Design review of a nanobody against the FMN reductase NtaB

The starting design is a 116-residue nanobody (VHH) that sits against NtaB, an NADH-dependent FMN reductase from Alphaproteobacteria, using its three CDR loops and one face of its framework. Every structure and binding effect described here is predicted by computation, not measured.

Target sequence: MKTVTPGPGSERSYRDALGRFATGVTVVTTAGPDGPMAITANSFSSLSLDPPLVLWAPAKSSRRYQLFCDTPRFAIHVLADDQLPVALHFARTGHDFAPMDWEVGPDGLPLLRHFAARFDCTRHDVHDGGDHAIVVGRVNDVTIGDADPLVFANGEYGRFSLGL

Starting design: EVQLVESGGGLVQPGRSLTLSCAASGFTDGINAMGWYRQAPGKQRELVAAISRALANYADSVKGRFTISRDNAKNSIYLQMNSLRPEDTALYYCAAEDILAQAGYWGQGTQVTVSS

Predicted complex (target, then binder):
Amino acid sequence: MKTVTPGPGSERSYRDALGRFATGVTVVTTAGPDGPMAITANSFSSLSLDPPLVLWAPAKSSRRYQLFCDTPRFAIHVLADDQLPVALHFARTGHDFAPMDWEVGPDGLPLLRHFAARFDCTRHDVHDGGDHAIVVGRVNDVTIGDADPLVFANGEYGRFSLGL
Amino acid sequence: EVQLVESGGGLVQPGRSLTLSCAASGFTDGINAMGWYRQAPGKQRELVAAISRALANYADSVKGRFTISRDNAKNSIYLQMNSLRPEDTALYYCAAEDILAQAGYWGQGTQVTVSS
């Protein structure tokens, strides 16, 4: 058992501790002034059932940060377990949708066609979260795919399994 | 800052094999996944393969012919390309991802040309 204080020199240990909490992996999309924009993140959480609220946290260091804080509409795609390449792609580039199977939704929202689940949101609120913001979305619609989710745990990507 | 350096590209005949390498340097402790993309002249950049320590995924066009692997000790990945076809001709880019920082990196690419 190891105890560390977060800060310079313990960044790896702090990341290891964060990794003990298994998450899904998401791609968040929105319409930007120059076309569709996306970003890979694993900061998604449920928040409220009534009203139906979720949250995620864009990094202030990202060039995409301000768009995702300001945008009135966005979609959060929980990635399927065969979509590690998509996660890698939108970690680097937000603009390049050409290699993706995607469509424009009725109100201009860019939507990926493959996912484990998709949350179509209106921005509800934005809060300061240190080197990230906390973006709260009101869920207008949810679409549940057939695929199992891509999992992130212990600093590693994996698959979901019910068995031992 | 992470830097990625690709190597192993070249001119090969159809049906032959080639192995690409990519070495990561800099702050590599945060890298969660790496992979390969390619871009042919006049075409869009496309996903080829991605790998973490436990998971590998491939584009349909390369399944069964290409194998991605990772050497965590060297912070390196490899792409074994078998049964090469003229349509595999492209500039191949190494990519890496740090999900907590919401950051991604690409190398400058290595050219693969499949031609008789």
């Amino acid at each position: 058992m190891k105890t560390v204080t977060p800060g310079p020199g313990s960044e790896r240990s702090y990341r290891d501790a964060l990794g003990r909490f298994a998450t899904g992996v998401t791609v968040v999309t929105t319409a930007g002034p120059d076309g569709p924009m996306a970003i890979t993140a694993n900061s998604f959480s449920s928040l409220s059932l009534d009203p139906p609220l979720v949250l995620w946290a864009p990094a202030k260091s990202s060039r995409r940060y301000q768009l995702f804080c300001d945008t009135p509409r966005f979609a959060i795609h929980v990635l399927a377990d065969d979509q590690l390449p998509v996660a890698l792609h939108f970690a680097r580039t937000g603009h390049d949708f050409a290699p993706m199977d995607w469509e424009v939704g009725p109100d201009g929202l860019p939507l990926l066609r493959h996912f484990a689940a998709r949350f179509d949101c209106t921005r509800h609120d934005v809060h300061d979260g240190g080197d990230h913001a906390i973006v709260v979305g009101r869920v207008n619609d949810v679409t549940i795919g057939d695929a199992d989710p891509l999992v992130f745990a212990n600093g590693e990507y994996g698959r979901f399994s019910l068995g031992l | 800052e992470v830097q990625l350096v690709e190597s192993g590209g070249g001119l090969v005949q159809p049906g032959r094999s080639l192995t690409l390498s990519c070495a990561a340097s800099g702050f590599t402790d945060g890298i969660n996944a790496m992979g390969w993309y390619r871009q042919a002249p006049g075409k869009q950049r496309e996903l080829v393969a991605a790998i973490s320590r436990a998971l590998a995924n491939y584009a349909d066009s390369v399944k069964g012919r290409f194998t991605i692997s990772r050497d965590n000790a060297k912070n390196s990945i490899y792409l074994q390309m078998n049964s090469l076809r003229p349509e595999d001709t492209a500039l191949y880019y190494c990519a890496a991802e740090d999900i907590l920082a919401q950051a991604g990196y690409w190398g400058q690419g290595t050219q693969v040309t499949v031609s008789s």

Numbering runs sequentially along each chain, not by an antibody scheme. The binder's CDR3 reaches target Val25 and the stretch from Ile39 to Asn42. CDR1 and CDR2 meet around target Tyr157, and the framework covers the target helix bearing Leu88 and His89. This is the first working design, and each variant is built on and compared with whichever design holds that role.

A101G removes the methyl group from a CDR3 alanine that only grazes target Arg15, Ala59 and Ser61. When you put A101G into the binder, predicted affinity for the target falls sharply. The variant cannot be placed reliably on the target, so there are no contacts to interpret. Glycine may make the loop too flexible, and Ala101 stays.

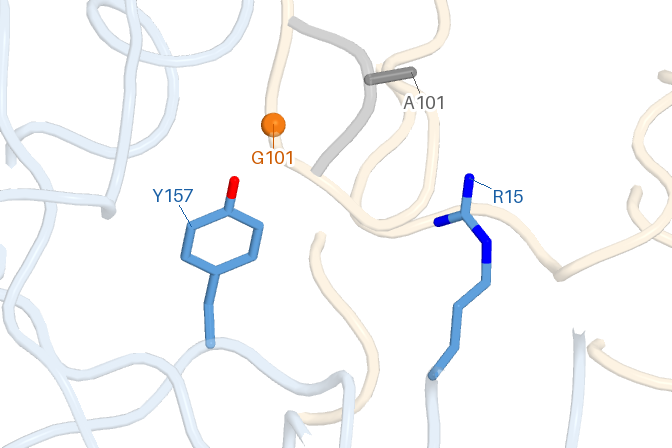
A101G laid onto the earlier design's pose near target Arg15 and Tyr157, with the old side chain gray, the new residue orange and target residues blue. Only one of the repeated predictions is pictured each time, with dashes for its possible hydrogen bonds; the discussion ignores those that don't recur across predictions.

I99F enlarges a CDR3 side chain nestled among target Val25, Thr40, Ala41, Asn42, Phe152 and Tyr157. The swap leaves the nanobody a weaker predicted binder and is dropped. Phenylalanine keeps those neighbors and adds a backbone hydrogen bond to target Asn42. Despite other gains, binder Gln102 loses contact with target Ile39, Ala41 and Pro58, suggesting that the ring fits only by displacing another part of the loop.

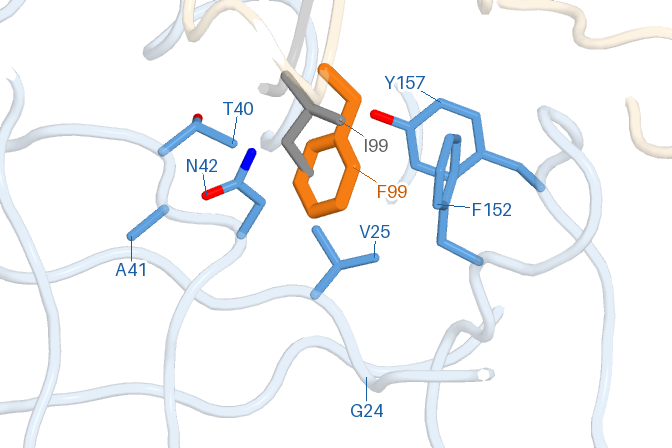
I99F among target Val25, Asn42, Phe152 and Tyr157.

I51F changes a CDR2 residue in marginal contact with target Leu84. It likely leaves complex formation about unaffected, and Ile51 stays. The ring hardly reaches that leucine either, which may explain the indifference. Nearby, target Glu156 trades a salt bridge with binder Arg53 for a hydrogen bond with binder Ser52.

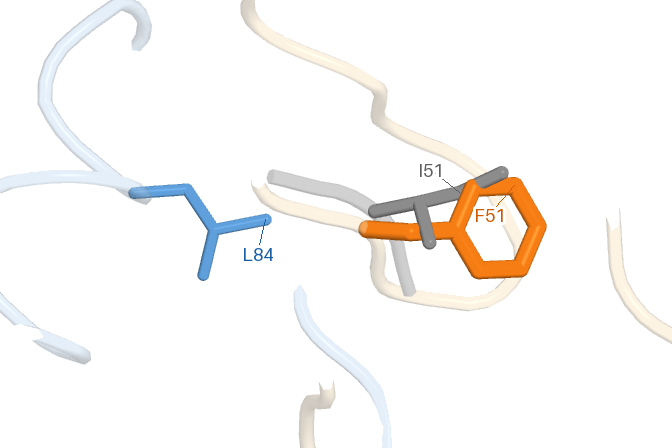
I51F beside target Leu84.

G104R adds a long, charged side chain to a CDR3 glycine whose backbone hydrogen-bonds to the backbone of target Ala91. In the prediction, the G104R mutant looks like a large step backward and is set aside. No dependable bound arrangement emerges. The chains probably approach too closely here to accommodate arginine.

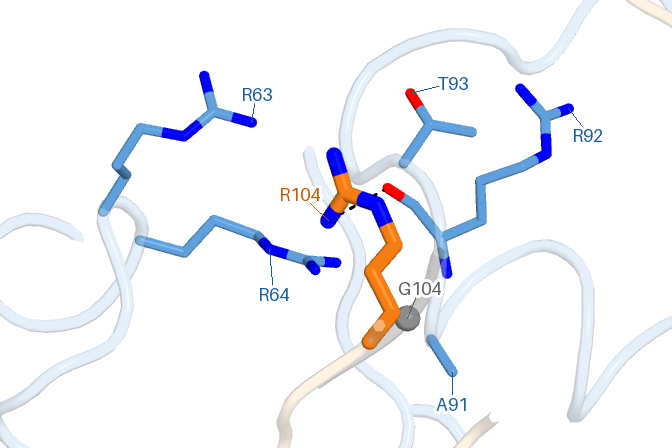
G104R with target Arg63, Arg64, Ala91, Arg92 and Thr93.

I99Y puts a hydroxyl-bearing ring in place of the isoleucine in the target pocket around Val25 and Phe152. With this swap, modelled affinity falls, so Ile99 stays. Tyrosine hydrogen-bonds to the backbone of target Gly24 and Ala41, but binder Gln102 loses the same packing as it did with phenylalanine. The shared cost seems to be bulk, which the new hydrogen bonds do not repay.

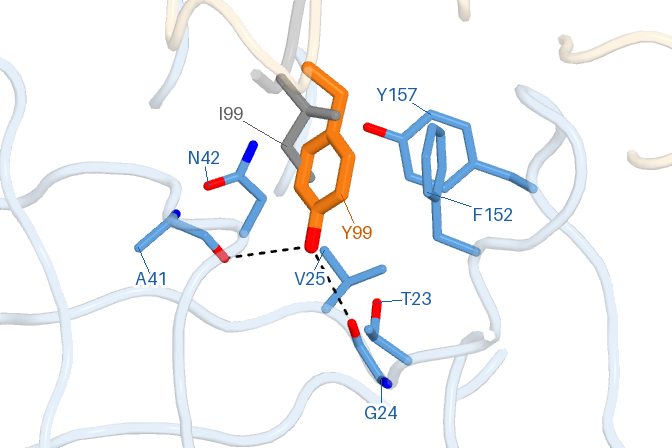
I99Y among target Gly24, Val25, Ala41, Asn42 and Phe152.

N57Q lengthens by one methylene a CDR2 amide resting against target Asp82 and Pro85. It leaves the nanobody a stronger predicted binder and enters the working design. Glutamine keeps that packing and hydrogen-bonds to the backbone of target Asp81 and Leu84, though binder Leu55 loses touch with target Gly158. The extra length apparently brings the amide within reach of the target's main chain.

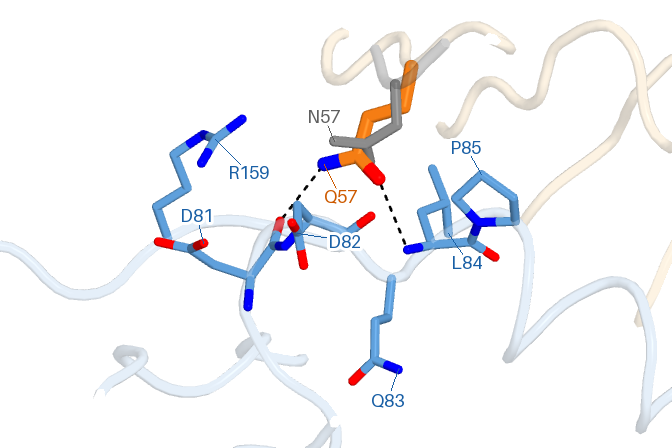
N57Q beside target residues Asp81 through Pro85.

G35L places a branched hydrophobic side chain at a CDR1 glycine that just brushes target Leu88. The swap is predicted to strongly disfavor complex formation and is dropped. The new side chain does settle against target Leu88, but binder Tyr37 loses its packing with target His89, and binder Ala50 parts from target Leu84 and Pro85. Leucine probably acts as a wedge between surfaces that already fit.

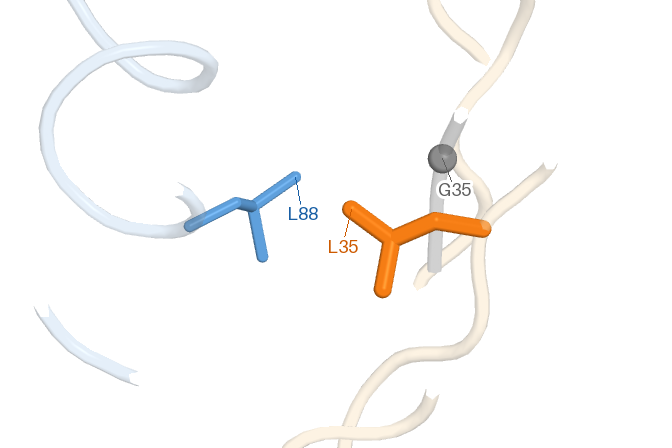
G35L next to target Leu88.

R53K exchanges positive residues in CDR2, where arginine meets target Glu156 through packing, a salt bridge and a backbone hydrogen bond. As modelled, the R53K mutant looks like a wash, and Arg53 stays. Lysine keeps the packing and backbone bond without the salt bridge, which suggests that this charge pair contributes little.

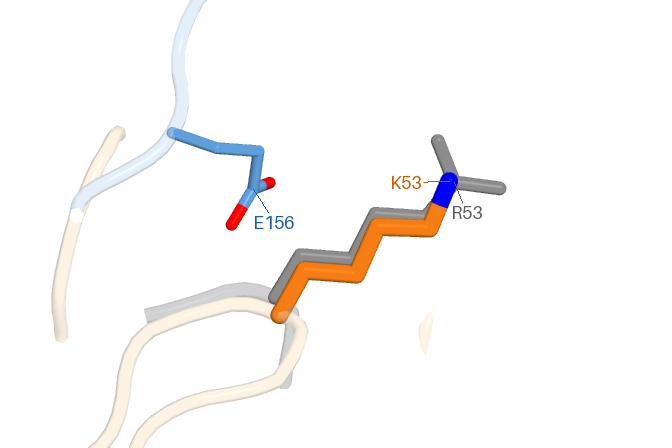
R53K next to target Glu156.

E97M replaces a CDR3 glutamate that lies against target Leu88, Ala91 and Tyr157 and hydrogen-bonds to that tyrosine. When you put E97M into the binder, computed affinity rises, and the swap joins N57Q in the working design. Methionine keeps those neighbors and adds target Ala87. Target Tyr157 now hydrogen-bonds to binder Asn32, although it loses contact with binder Ile99. This largely nonpolar patch likely prefers a flexible hydrophobic chain to a carboxylate, which is costly to take out of water.

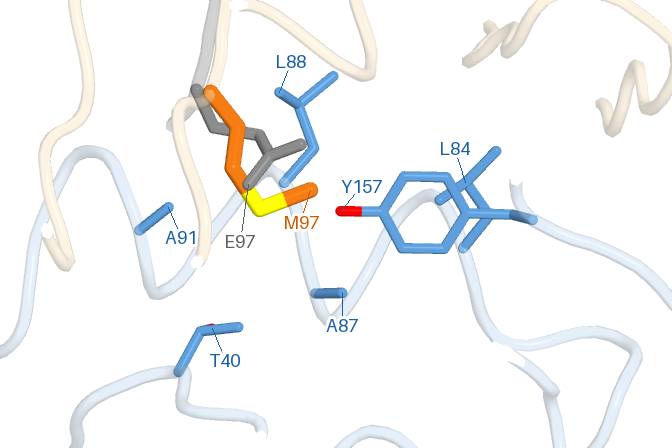
E97M among target Ala87, Leu88, Ala91 and Tyr157.

Q102I removes a CDR3 amide that touches target Ala41, Pro58 and Ala59 and hydrogen-bonds to the backbone of target Ala57 and Ala59. It leaves the nanobody a much weaker predicted binder and is not kept. Isoleucine contacts target Ile39, Pro58 and Ala59, but its side chain cannot form hydrogen bonds. Nonpolar contact appears to be a poor substitute along this piece of backbone.

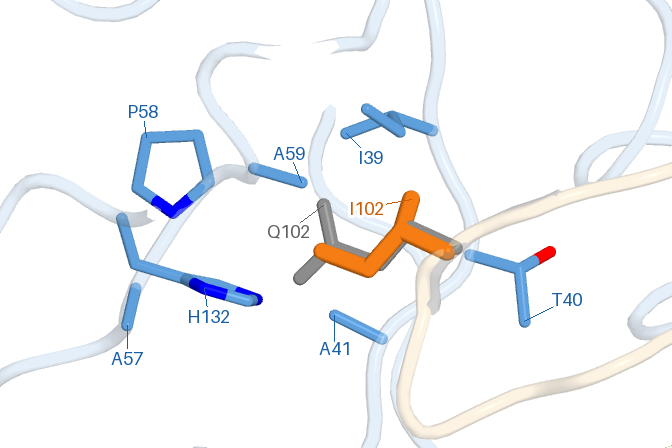
Q102I with target Ile39, Ala41, Ala57, Pro58 and Ala59.

L100I moves the branch point of a CDR3 side chain leaning on target Arg15. It likely leaves complex formation much as it was, and Leu100 stays. Isoleucine rests against target Phe152 instead, plausibly exchanging one modest contact for another.

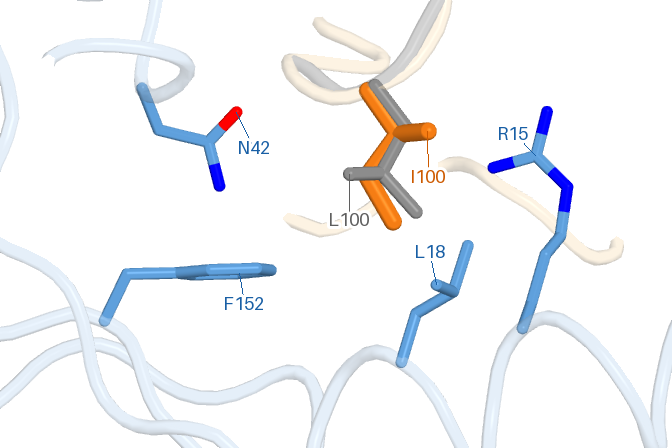
L100I with target Arg15, Leu18, Asn42 and Phe152.

D98L makes a hydrophobic residue of the CDR3 aspartate that forms a salt bridge with target Arg15. In the model, the D98L mutant looks like a major step backward, so Asp98 stays. Leucine finds no lasting partner on the target. Binder Gln102 regains contact with target Ile39, but the lost charge pair probably matters far more.

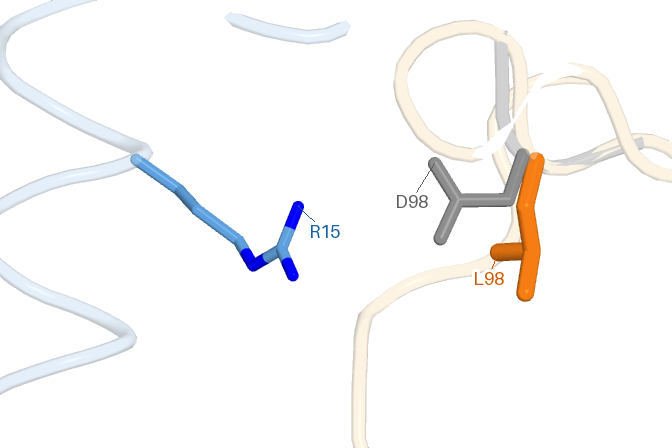
D98L near target Arg15.

Q102D puts a short acid in place of the glutamine that hydrogen-bonds to the backbone of target Ala57 and Ala59. With Q102D in the binder, predicted affinity falls, and the swap is dropped. Aspartate holds on to target Ala59 alone, by packing and hydrogen bonding. Keeping part of the polar attachment may be why it costs less than isoleucine did.

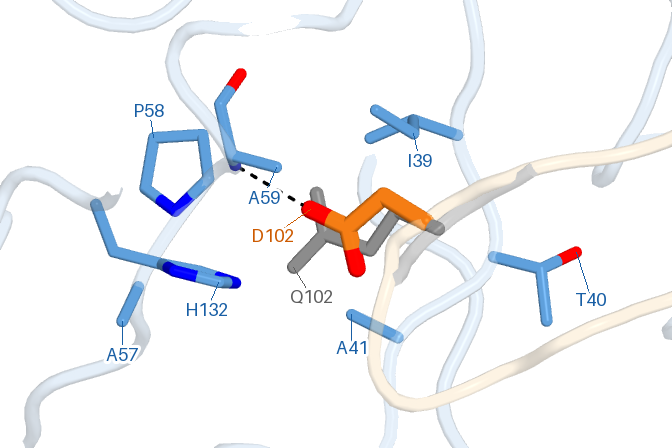
Q102D with target Ala41, Ala57, Pro58 and Ala59.

Q57K introduces a positive charge where the CDR2 glutamine hydrogen-bonds to the backbone of target Asp81 and Leu84. The nanobody is expected to be a weaker binder for it, so Gln57 stays. Lysine still lies against target Asp82 and Pro85, but it loses the hydrogen bonds and comes close to the like charge of target Arg159. Either could contribute, as could the loss of the bond between binder Asn32 and target Tyr157.

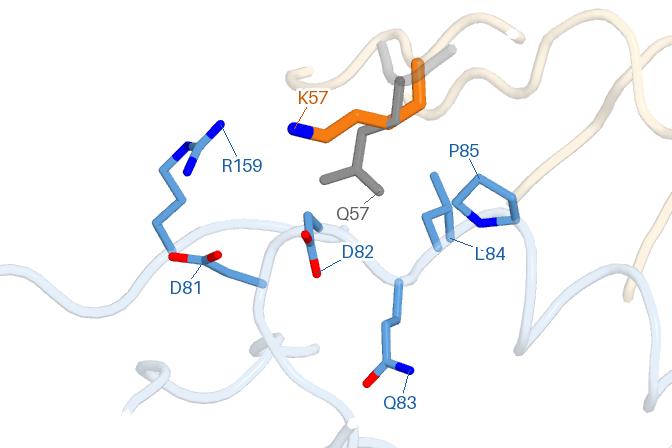
Q57K with target Asp81, Asp82, Leu84, Pro85 and Arg159.

G104S adds a small polar side chain to the glycine paired backbone to backbone with target Ala91. It likely disfavors complex formation and is not adopted. Serine touches that alanine and hydrogen-bonds to its backbone, but the original main-chain pairing is gone. Together with the heavier penalty for arginine, this suggests there is little room for a side chain.

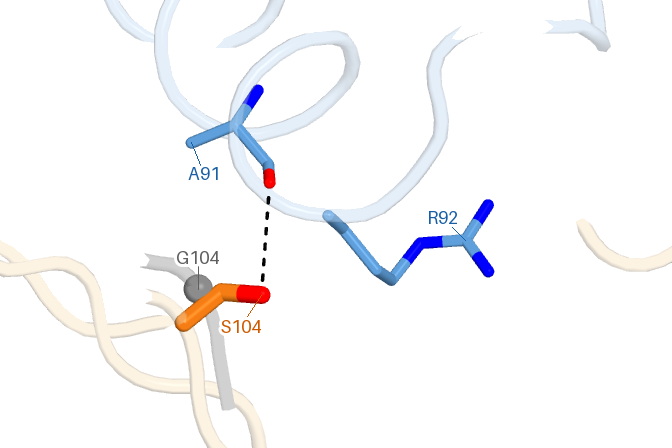
G104S beside target Ala91 and Arg92.

N32D turns an amide into an acid in CDR1, where asparagine contacts target Phe152 and Tyr157 and hydrogen-bonds to the tyrosine. By prediction, the N32D mutant looks like an improvement, and the working design takes it on. Aspartate makes the same contacts, while binder Asp29 exchanges its salt bridge with target Arg12 for a backbone hydrogen bond. The contacts do not clearly explain the gain, though a carboxylate may accept the tyrosine's hydrogen bond more strongly.

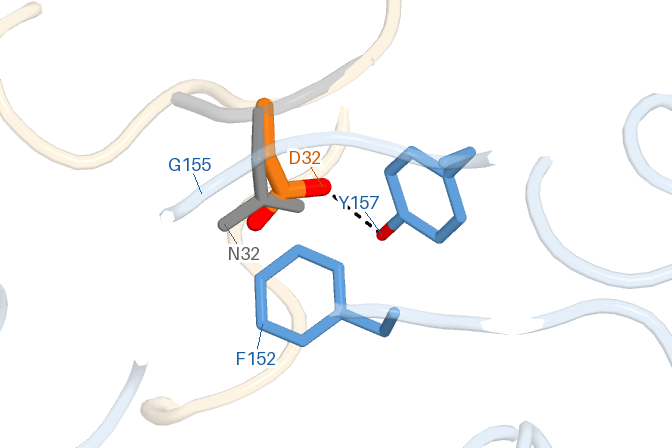
N32D with target Phe152, Gly155 and Tyr157.

The best design overall carries N32D, N57Q and E97M. It is predicted to be a far better binder than the starting design, and its interface is modelled with confidence.

Final design: EVQLVESGGGLVQPGRSLTLSCAASGFTDGIDAMGWYRQAPGKQRELVAAISRALAQYADSVKGRFTISRDNAKNSIYLQMNSLRPEDTALYYCAAMDILAQAGYWGQGTQVTVSS

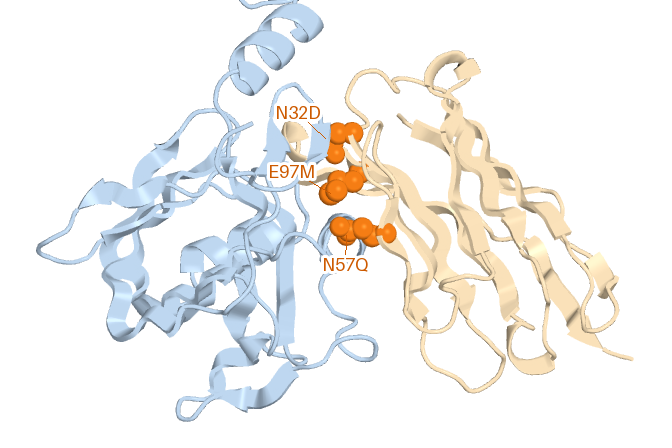
The whole final complex, with the target pale blue, the binder pale orange and the side chains changed by N32D, N57Q and E97M as orange spheres.

The predictions favor a binder anchored through CDR3. It has an acid at position 98 facing target Arg15, isoleucine at 99 in the target's Val25 and Phe152 pocket, and a flexible hydrophobic residue at 97 against target Ala87, Leu88 and Ala91. At binder positions 57 and 102 they favor glutamine, a neutral amide long enough to hydrogen-bond with the target's backbone, and at 32 they favor aspartate beside target Tyr157. Framework Tyr37 and Leu47 cover the target helix, though neither was varied. Binder positions 51, 53 and 100 each tolerate the one swap tried, without benefit.

The predictions argue against aromatic rings at binder position 99, a positive charge at 57, a short acid at 102, and hydrophobic replacements at 98 or 102. They also favor leaving the binder's small residues as they are: alanine at 101, where glycine may loosen the loop, and glycine at 35 and 104, where the target appears to leave no room for more.